Molecular recognition of a prophage repressor by a nanobody

This site on a prophage repressor asks a binder to satisfy opposing kinds of chemistry at once. Its helices present aliphatic and aromatic side chains, which favor burial, among acidic and basic groups, which give up water only at a cost. Loops, including the chain's tail, add exposed backbone. A nanobody must cover the nonpolar patches without stranding their polar neighbors.

The target, possibly a single domain of the repressor: MRNLGKEELIEYLLNYAFKHGLSYILVRGEPYDPALSFKHKHKMIINTNWHNSNELPFIIGHEIGHLMLGDSGIAYWPSFSGQNSEEEEADLFSLKIIYDYSCKNGDYIQEPGTFMQSYGIPERMTAATKQLFKDNDDLI

The starting nanobody: QVQLVESGGGLVQAEGSLRLSCLVSGDISNVFFIGWYRQAPGKQREFVARILFLGSISYADSVRGRFTISKDNSKKTLYLQMGSLQPEDTAVYYCRLLSDSSYWGQGTQVTVSS

Backbone model:
């Protein structure tokens, strides 16, 4: 049951970061200290004492997303409903990488709510997760 | 292994238009995003436009309203329609695709003269 393996998912994400030339520092900060990304240094700082520990894998994927998406320059663009931000793109990146992880490990969860609970996906991602489970088309 | 081949660059007068193409070939499953970046002489490479895996589109503020990203999946081709071009848009334009790795094309030169 890999959906209970939060530490294994964290290891996967950090190895993904390392494979792509990203570095990271794990710190034991205050419970509400946010994670940080330094795009020019390809580095992220992850607070292992984040007040909601179930969100930690998603937070790591979000910071990886900032580094993988942003080669410089931050832009608005239309969202699903009009406008997106760099933060929304990083969230979508984290959703995708964790979803791909779940598929590679043979966790064929077909219900979006069960997936989100099992992998610590924040509730704000509900619409995107439902769309992901509905639409299997390749981007290009 | 993914291959990206850009085309459509060239010399154009200010206020003119160009359409860039990026032909994608190889194993292109599990794409996180595909898009356009550019690098002007002496500057850092910067984001121009991209499409994420759920179809969401974003643009850099500097090109919003002037450039349009689109794709034709049947032709495996990404497009950048560039309108109202200014000398500041002069750069090498790169197609980028992120999947199992980050893939870049070789770039196509766009030069906008006054």
């Amino acid at each position: 049951m890999r959906n209970l393996g939060k530490e294994e998912l964290i290891e996967y994400l950090l190895n993904y970061a390392f494979k792509h030339g990203l570095s990271y520092i794990l710190v034991r900060g205050e419970p509400y200290d946010p994670a940080l990304s330094f795009k020019h240094k390809h580095k992220m700082i992850i607070n292992t004492n984040w007040h909601n520990s179930n969100e930690l894998p998603f937070i790591i994927g979000h910071e990886i997303g900032h580094l993988m998406l942003g080669d410089s320059g931050i832009a608005y663009w239309p969202s699903f409903s009009g406008q997106n931000s760099e933060e929304e793109e990083a969230d979508l990146f984290s959703l995708k990488i964790i979803y791909d992880y779940s598929c590679k490990n043979g966790d064929y969860i077909q219900e979006p709510g069960t997936f989100m609970q099992s992998y610590g996906i924040p509730e704000r991602m509900t619409a995107a997760t439902k769309q992901l489970f509905k639409d299997n088309d390749d981007l290009i | 292994q993914v291959q990206l081949v850009e085309s459509g660059g060239g010399l154009v007068q200010a206020e003119g238009s160009l359409r860039l193409s990026c032909l994608v070939s190889g194993d292109i499953s599990n794409v996180f995003f595909i898009g356009w970046y550019r690098q002007a002489p002496g500057k850092q490479r910067e984001f121009v436009a991209r499409i994420l895996f759920l179809g969401s589109i974003s643009y850099a503020d500097s090109v919003r309203g002037r450039f349009t990203i689109s794709k034709d999946n049947s032709k495996k081709t990404l497009y950048l329609q560039m309108g109202s071009l200014q000398p500041e848009d002069t750069a090498v334009y790169y197609c980028r695709l992120l999947s199992d790795s980050s893939y870049w094309g070789q770039g196509t030169q766009v030069t906008v003269s006054s």

All structures here are predicted, and the changes in binding come from a computer model that evaluates those interfaces rather than from measurement. Residues are numbered sequentially along each chain, not by an antibody scheme. Every mutation is in the nanobody, and each variant is built on and compared with the template, the best design up to that point.

(1) The mutations p.Phe33Met in CDR1 and p.Leu98Asn in CDR3 replace residues that lie against the target, Phe33 on Leu69 and Leu98 on Met68 and Phe93. The pair is predicted to diminish binding and is dropped. Met33 still meets target Leu69, while Asn98 trades nonpolar contact for a hydrogen bond to the backbone of target Met68. That may be a poor exchange on a hydrophobic patch, though either mutation could be responsible.

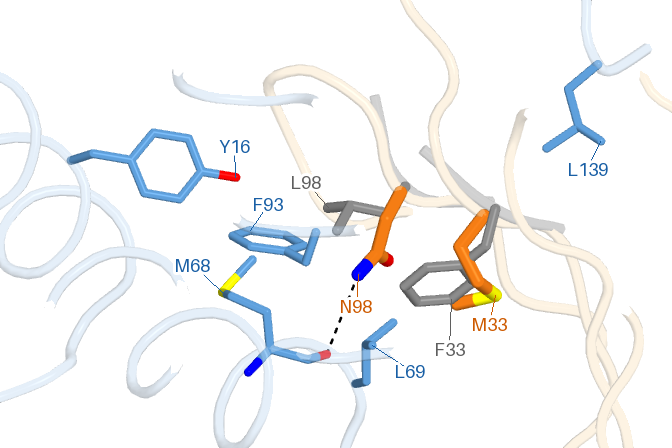
Mutations p.Phe33Met and p.Leu98Asn near target Met68, Leu69 and Phe93, with old side chains in gray, new ones in orange and target residues in blue. Dashes in these pictures mark polar contacts in a single prediction; the text follows the consensus of the predictions, so the two can differ.

(2) Val31 in CDR1 touches target Leu139, and Leu52 in CDR2 touches target Glu89 and Leu92. With p.Val31Ile and p.Leu52Ile, predicted affinity is lower, so the template stands. Both isoleucines keep the old contacts, and Ile52 adds target Leu69, but the nanobody's Leu98 leaves target Phe93. Small changes in aliphatic shape may disturb the fit elsewhere.

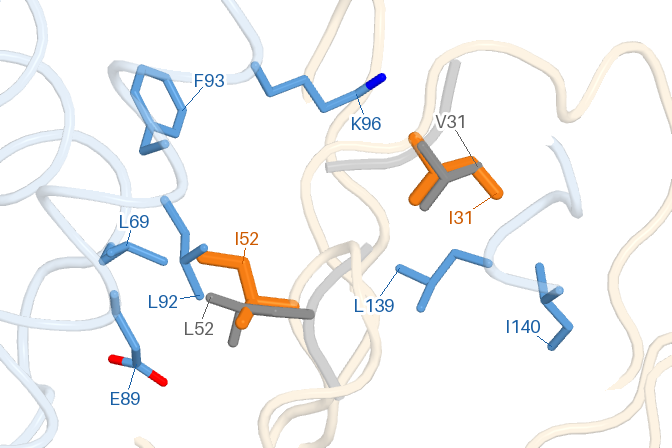
Mutations p.Val31Ile and p.Leu52Ile with target Leu69, Glu89, Leu92 and Leu139.

(3) The mutation p.Val31Arg puts a long, basic side chain where valine meets target Leu139. It is predicted to be neutral and is not kept. The pose shifts as Arg31 forms a salt bridge with target Asp138 and both rests on target Ile140 and hydrogen-bonds to its backbone. The nanobody's Ile34, Ile51 and Lys71 lose interactions with target Leu139, so gains and losses plausibly cancel.

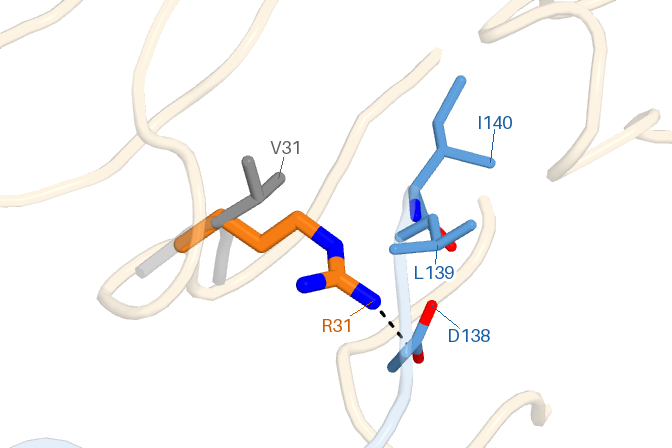
Mutation p.Val31Arg beside target Asp138, Leu139 and Ile140.

(4) In CDR3, p.Asp100Tyr replaces a residue that only grazes target Lys19 and His20. Predicted affinity is essentially unchanged, and the aspartate stays. The new ring lies against target Tyr12, Tyr16 and Lys19, and the residue's backbone bonds to target His20. The added burial may merely offset the removal of a negative charge near a lysine.

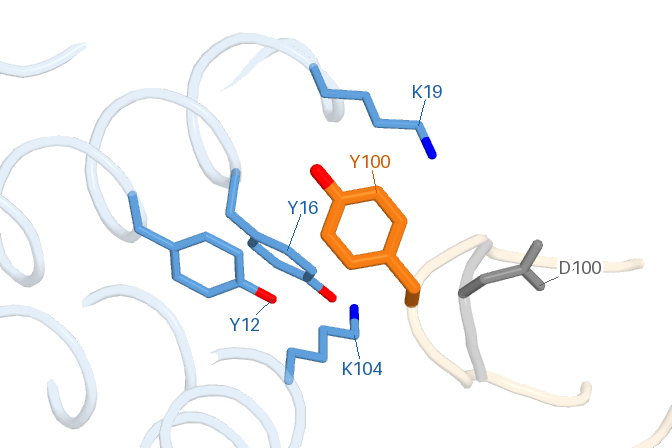
Mutation p.Asp100Tyr among target Tyr12, Tyr16, Lys19 and Lys104.

(5) Leu54 in CDR2 covers target Ala128, Gln131 and Leu132, and its backbone hydrogen-bonds to Gln131. Removing its side chain with p.Leu54Gly is predicted to be strongly deleterious, and the leucine is retained. The variant cannot be placed reliably on the target. Glycine probably both uncovers a nonpolar patch and loosens the loop.

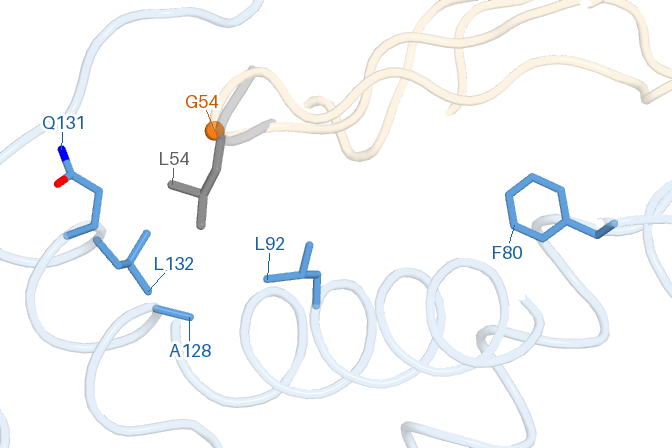
Mutation p.Leu54Gly near target Ala128, Gln131 and Leu132.

(6) The mutations p.Val31Asn and, in CDR2, p.Ile51Val alter residues that both rest on target Leu139. Together they are predicted to diminish binding, and neither is kept. Asn31 holds the contact, but the shorter Val51 hardly reaches it, and the nanobody's framework residues Lys71 and Asn73 lose their hydrogen bonds to that leucine's backbone. A looser hold on the tail is the likely cost.

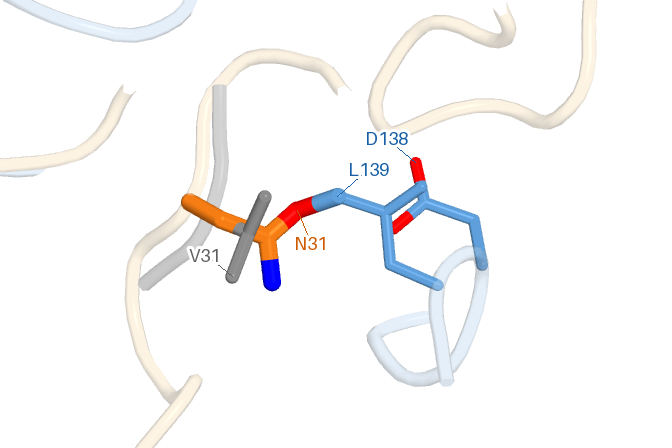
Mutation p.Val31Asn beside target Asp138 and Leu139.

(7) Phe53 in CDR2 lies against target Leu92, Lys96 and Leu132, while Ser99 in CDR3 brushes target Tyr16. Predicted affinity is far lower with p.Phe53Glu and p.Ser99Phe, which are discarded. No dependable pose emerges. A carboxylate between leucines would be costly to desolvate, and a new ring could crowd CDR3, but these effects cannot be separated.

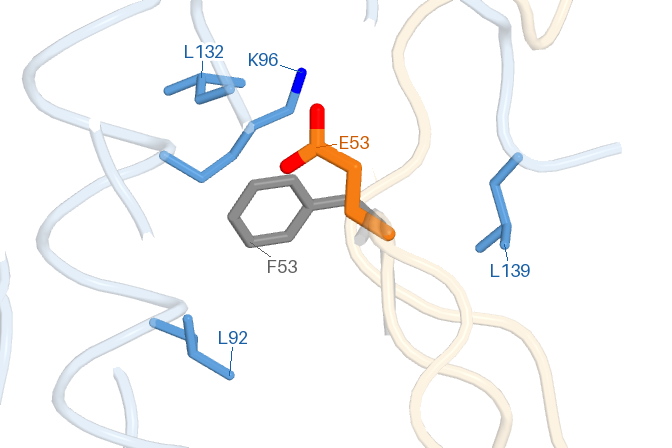
Mutation p.Phe53Glu, laid onto the template's pose, with target Leu92, Lys96 and Leu132.

(8) The mutation p.Ser102Asp acts on a CDR3 residue with no persistent target contact. It is predicted to boost binding, and the variant becomes the template. Asp102 only skims target His20 and Met68. Elsewhere, the nanobody's Asn30 meets target Asp100, its Phe32 reaches target Tyr16, and the backbone of its own Asp100 bonds to target Lys19, although its Leu98 leaves target Phe93. The benefit seems indirect, perhaps arising from how the loops settle.

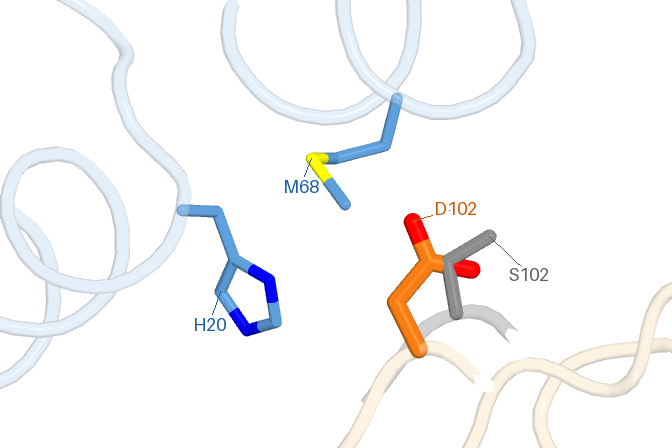
Mutation p.Ser102Asp near target His20 and Met68.

(9) Leu98, now resting on target Met68 alone, is replaced in p.Leu98Pro. The change is predicted to be deleterious and is set aside. Proline scarcely touches the methionine, and new hydrogen bonds from the nanobody's Asn73 and Ser99 to target Asp138 and Tyr16, respectively, do not compensate. The ring probably lacks leucine's reach and may constrain CDR3.

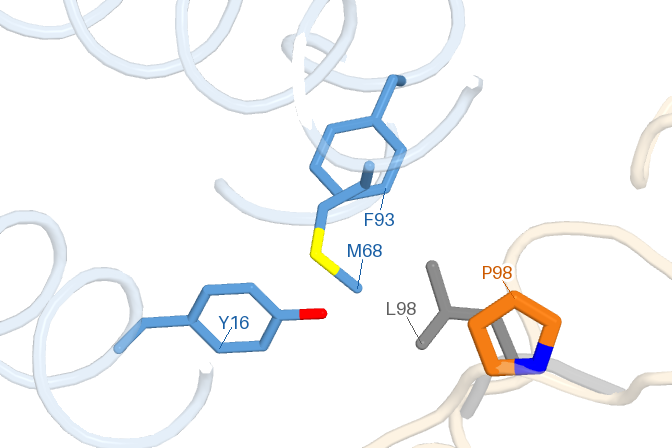
Mutation p.Leu98Pro with target Tyr16, Met68 and Phe93.

(10) Arg50 in CDR2 lies along target Leu69, hydrogen-bonds to its backbone and forms salt bridges with target Asp71 and Glu89. With p.Arg50Gly, predicted affinity is lower, so arginine remains. Glycine makes no lasting contact, and the nanobody's Phe32 exchanges target Tyr16 and Ile97 for Leu69 and Leu92. Arginine appears well suited here, pairing an aliphatic stem for the leucine with a charged tip for the acids.

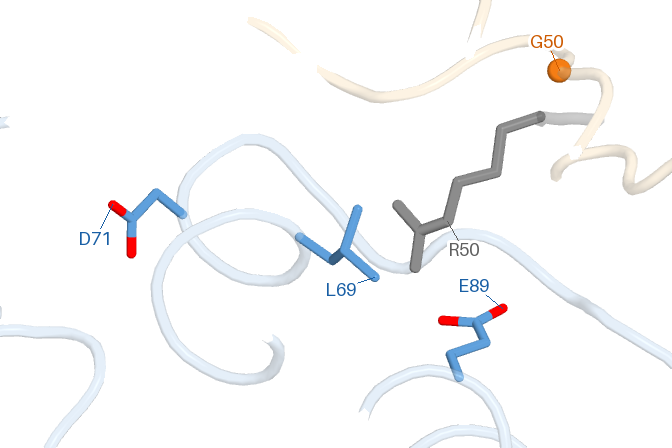
Mutation p.Arg50Gly with target Leu69, Asp71 and Glu89.

(11) In CDR1, p.Phe32Leu replaces a ring that spans target Tyr16, Phe93, Lys96 and Ile97. The substitution is predicted to leave binding about the same and is not adopted. Of those partners, Leu32 keeps only Phe93 and Lys96. The nanobody's Leu98 regains target Phe93, while its Asp100 loses a backbone bond to target His20. The contacts seem redistributed with little net effect.

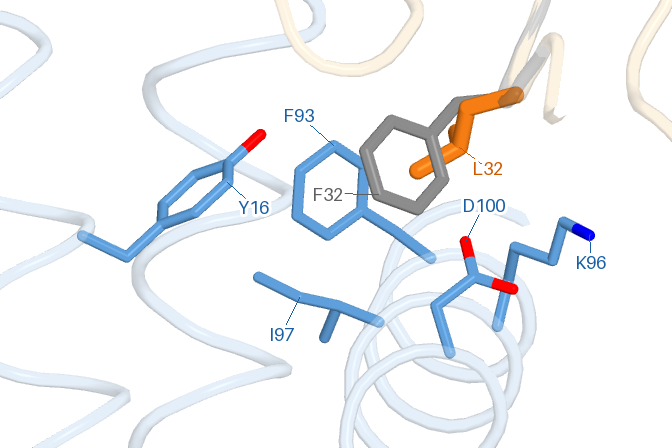
Mutation p.Phe32Leu among target Tyr16, Phe93, Lys96 and Ile97.

(12) The mutation p.Leu98Ile swaps the leucine on target Met68 for its isomer. It is predicted to diminish binding sharply, and the template is unchanged. Ile98 still touches the methionine, and the nanobody's Phe32 loses target Tyr16, which hardly explains so large an effect. Branching next to the backbone may suit this loop poorly; hydrophobicity alone is evidently insufficient.

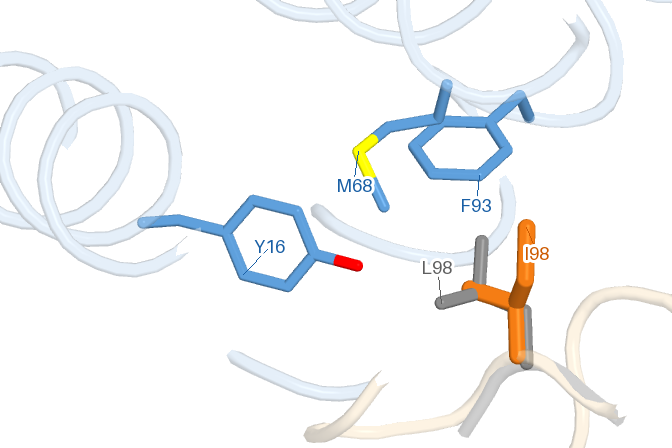
Mutation p.Leu98Ile with target Tyr16, Met68 and Phe93.

(13) The pair p.Phe33Tyr and p.Phe53Leu alters the ring on target Leu69 and the ring on target Leu92, Lys96 and Leu132. Predicted affinity is much lower, and the variant is rejected. Its position on the target is too uncertain for contacts to be read. A poorly accommodated hydroxyl at position 33 is one possible cause, but the pairing leaves this open.

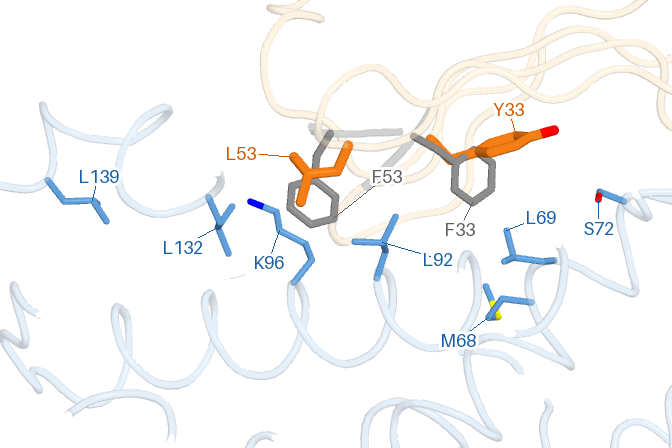
Mutations p.Phe33Tyr and p.Phe53Leu with target Leu69, Leu92, Lys96 and Leu132.

(14) Ile34 in CDR1 contacts target Leu139 and Ile140, and Leu52 contacts target Glu89 and Leu92. The polar replacements p.Ile34His and p.Leu52Asn are predicted to be deleterious and are not carried forward. His34 has no stable partner, Asn52 makes only glancing contact, and the nanobody's Ile51 and Lys71 release target Leu139. The Asp100 residues of the two chains also come close. Lost nonpolar burial and like-charge repulsion may both contribute.

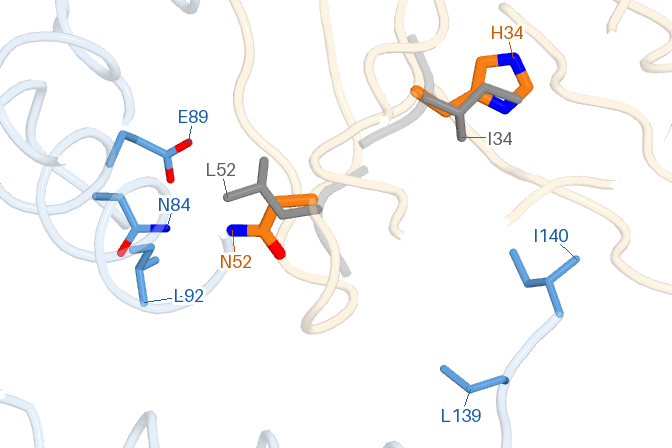
Mutations p.Ile34His and p.Leu52Asn with target Glu89, Leu92, Leu139 and Ile140.

(15) Within CDR2, p.Phe53Leu again replaces the ring on target Leu92, Lys96 and Leu132, this time with p.Ser56Lys, whose serine just brushes target Leu92. Predicted affinity is higher, and both mutations enter the template. Leu53 meets target Leu95, Lys96 and Leu132. Lys56 lies along target Glu88 and Leu92, forming a salt bridge with Glu88 and a hydrogen bond to target Ser85. Lysine plausibly complements this acidic helix, although neither mutation is tested alone. Leucine is evidently tolerable at position 53 in this setting, which casts suspicion on p.Phe33Tyr in variant 13.

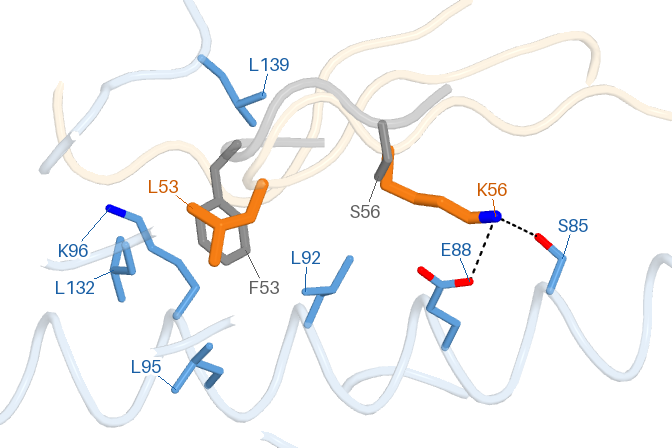
Mutations p.Phe53Leu and p.Ser56Lys with target Ser85, Glu88, Leu92, Leu95, Lys96 and Leu132.

(16) Asp102, in light contact with target His20 and Met68, is replaced in p.Asp102Tyr. This is predicted to diminish binding greatly, so the aspartate is kept. Tyr102 lies on target Met68 and bonds to its backbone, while the nanobody's Arg96 loses its own bond there. The nanobody's Ser99 and Asn30 also lose interactions with target Tyr16 and Asp100, respectively. The bulky ring seems to gain its contact by displacing an existing network.

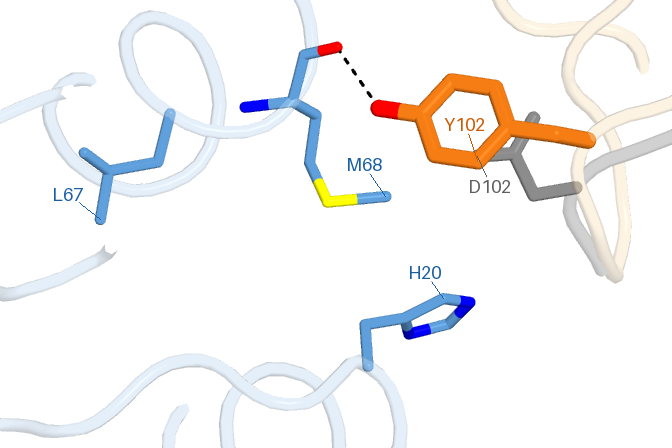
Mutation p.Asp102Tyr near target His20, Leu67 and Met68.

(17) The mutation p.Phe32Leu returns on the current template, where the ring still spans target Tyr16, Phe93, Lys96 and Ile97. Here it is predicted to be beneficial, and the variant becomes the template. Leu32 keeps all these partners. The nanobody's Ile28, Val31 and Phe33 gain interactions with target Asp138, Lys96 and Phe93, respectively, despite losses elsewhere, including that between its Leu54 and target Leu132. The contrast with variant 11 suggests that the smaller side chain lets CDR1 settle more closely once CDR2 has changed.

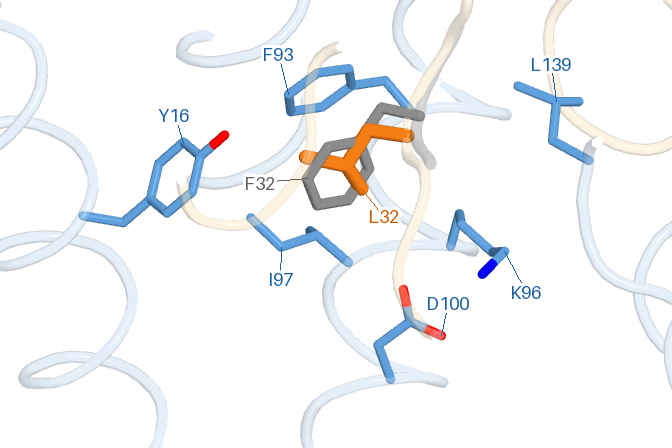
Mutation p.Phe32Leu with target Tyr16, Phe93, Lys96, Ile97 and Leu139.

(18) Val31, whose backbone now hydrogen-bonds to target Lys96, is enlarged by p.Val31Ile. Predicted affinity is about the same, and valine stays. Ile31 instead touches target Leu139 and Ile140, while the nanobody's Ile28 leaves target Asp138, apparently an even trade. This points toward p.Leu52Ile as the liability in variant 2, though the templates differ.

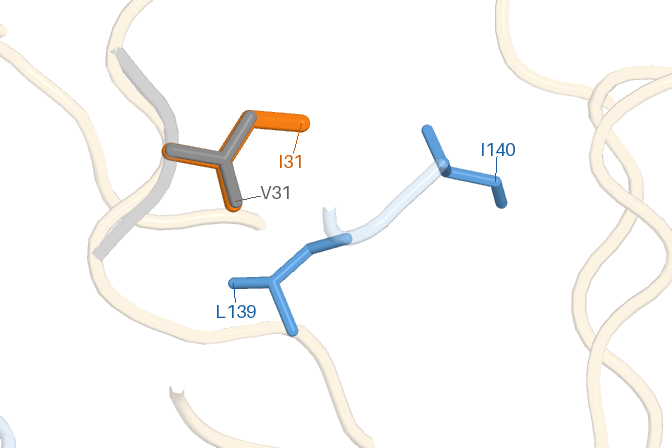
Mutation p.Val31Ile beside target Leu139 and Ile140.

The best design overall is variant 17, carrying p.Phe32Leu, p.Phe53Leu, p.Ser56Lys and p.Ser102Asp. Its predicted affinity is far higher than that of the starting nanobody, and its interface is modelled with confidence.

The final sequence: QVQLVESGGGLVQAEGSLRLSCLVSGDISNVLFIGWYRQAPGKQREFVARILLLGKISYADSVRGRFTISKDNSKKTLYLQMGSLQPEDTAVYYCRLLSDSDYWGQGTQVTVSS

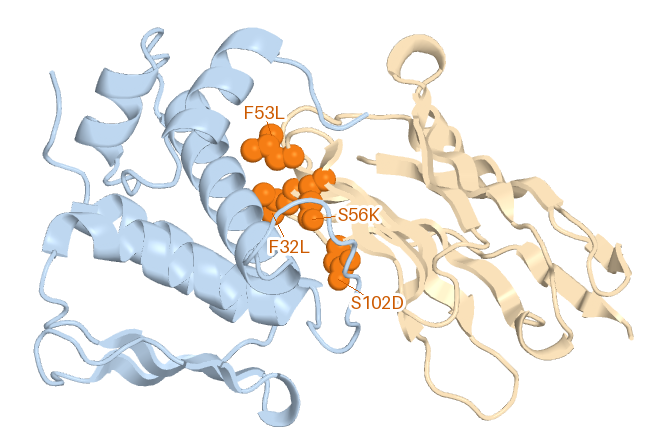
The whole final complex, with the target in pale blue, the nanobody in pale orange and the side chains that differ from the start as orange spheres.

For this target, the predictions favor well-fitted nonpolar side chains flanked by complementary charges. The nanobody's Leu32 covers target Tyr16, Phe93, Lys96 and Ile97, its Phe33 and Leu98 share target Met68 and Phe93, and its leucines at 52 to 54 run from target Leu69 across Leu92 and Leu95 to Ala128 and Leu132. Long, basic side chains suit nanobody positions 50 and 56, facing target Asp71, Glu88 and Glu89. In CDR3, Arg96 bonds to the backbone of target Met68, residues 99 to 101 make polar contacts around target Tyr16, Lys19 and His20, and aspartate is preferred at 102 despite little direct contact.

Nanobody positions 31 and 100 appear more tolerant. The predictions argue against glycine at 50 or 54, proline or isoleucine at 98, and tyrosine at 102. Less certainly, because they appear only in paired mutations, they also disfavor replacing Phe33 or putting polar side chains at 34, 52, 53 or 98. Throughout, a new contact is expected to help only if it does not cost as much elsewhere in the interface.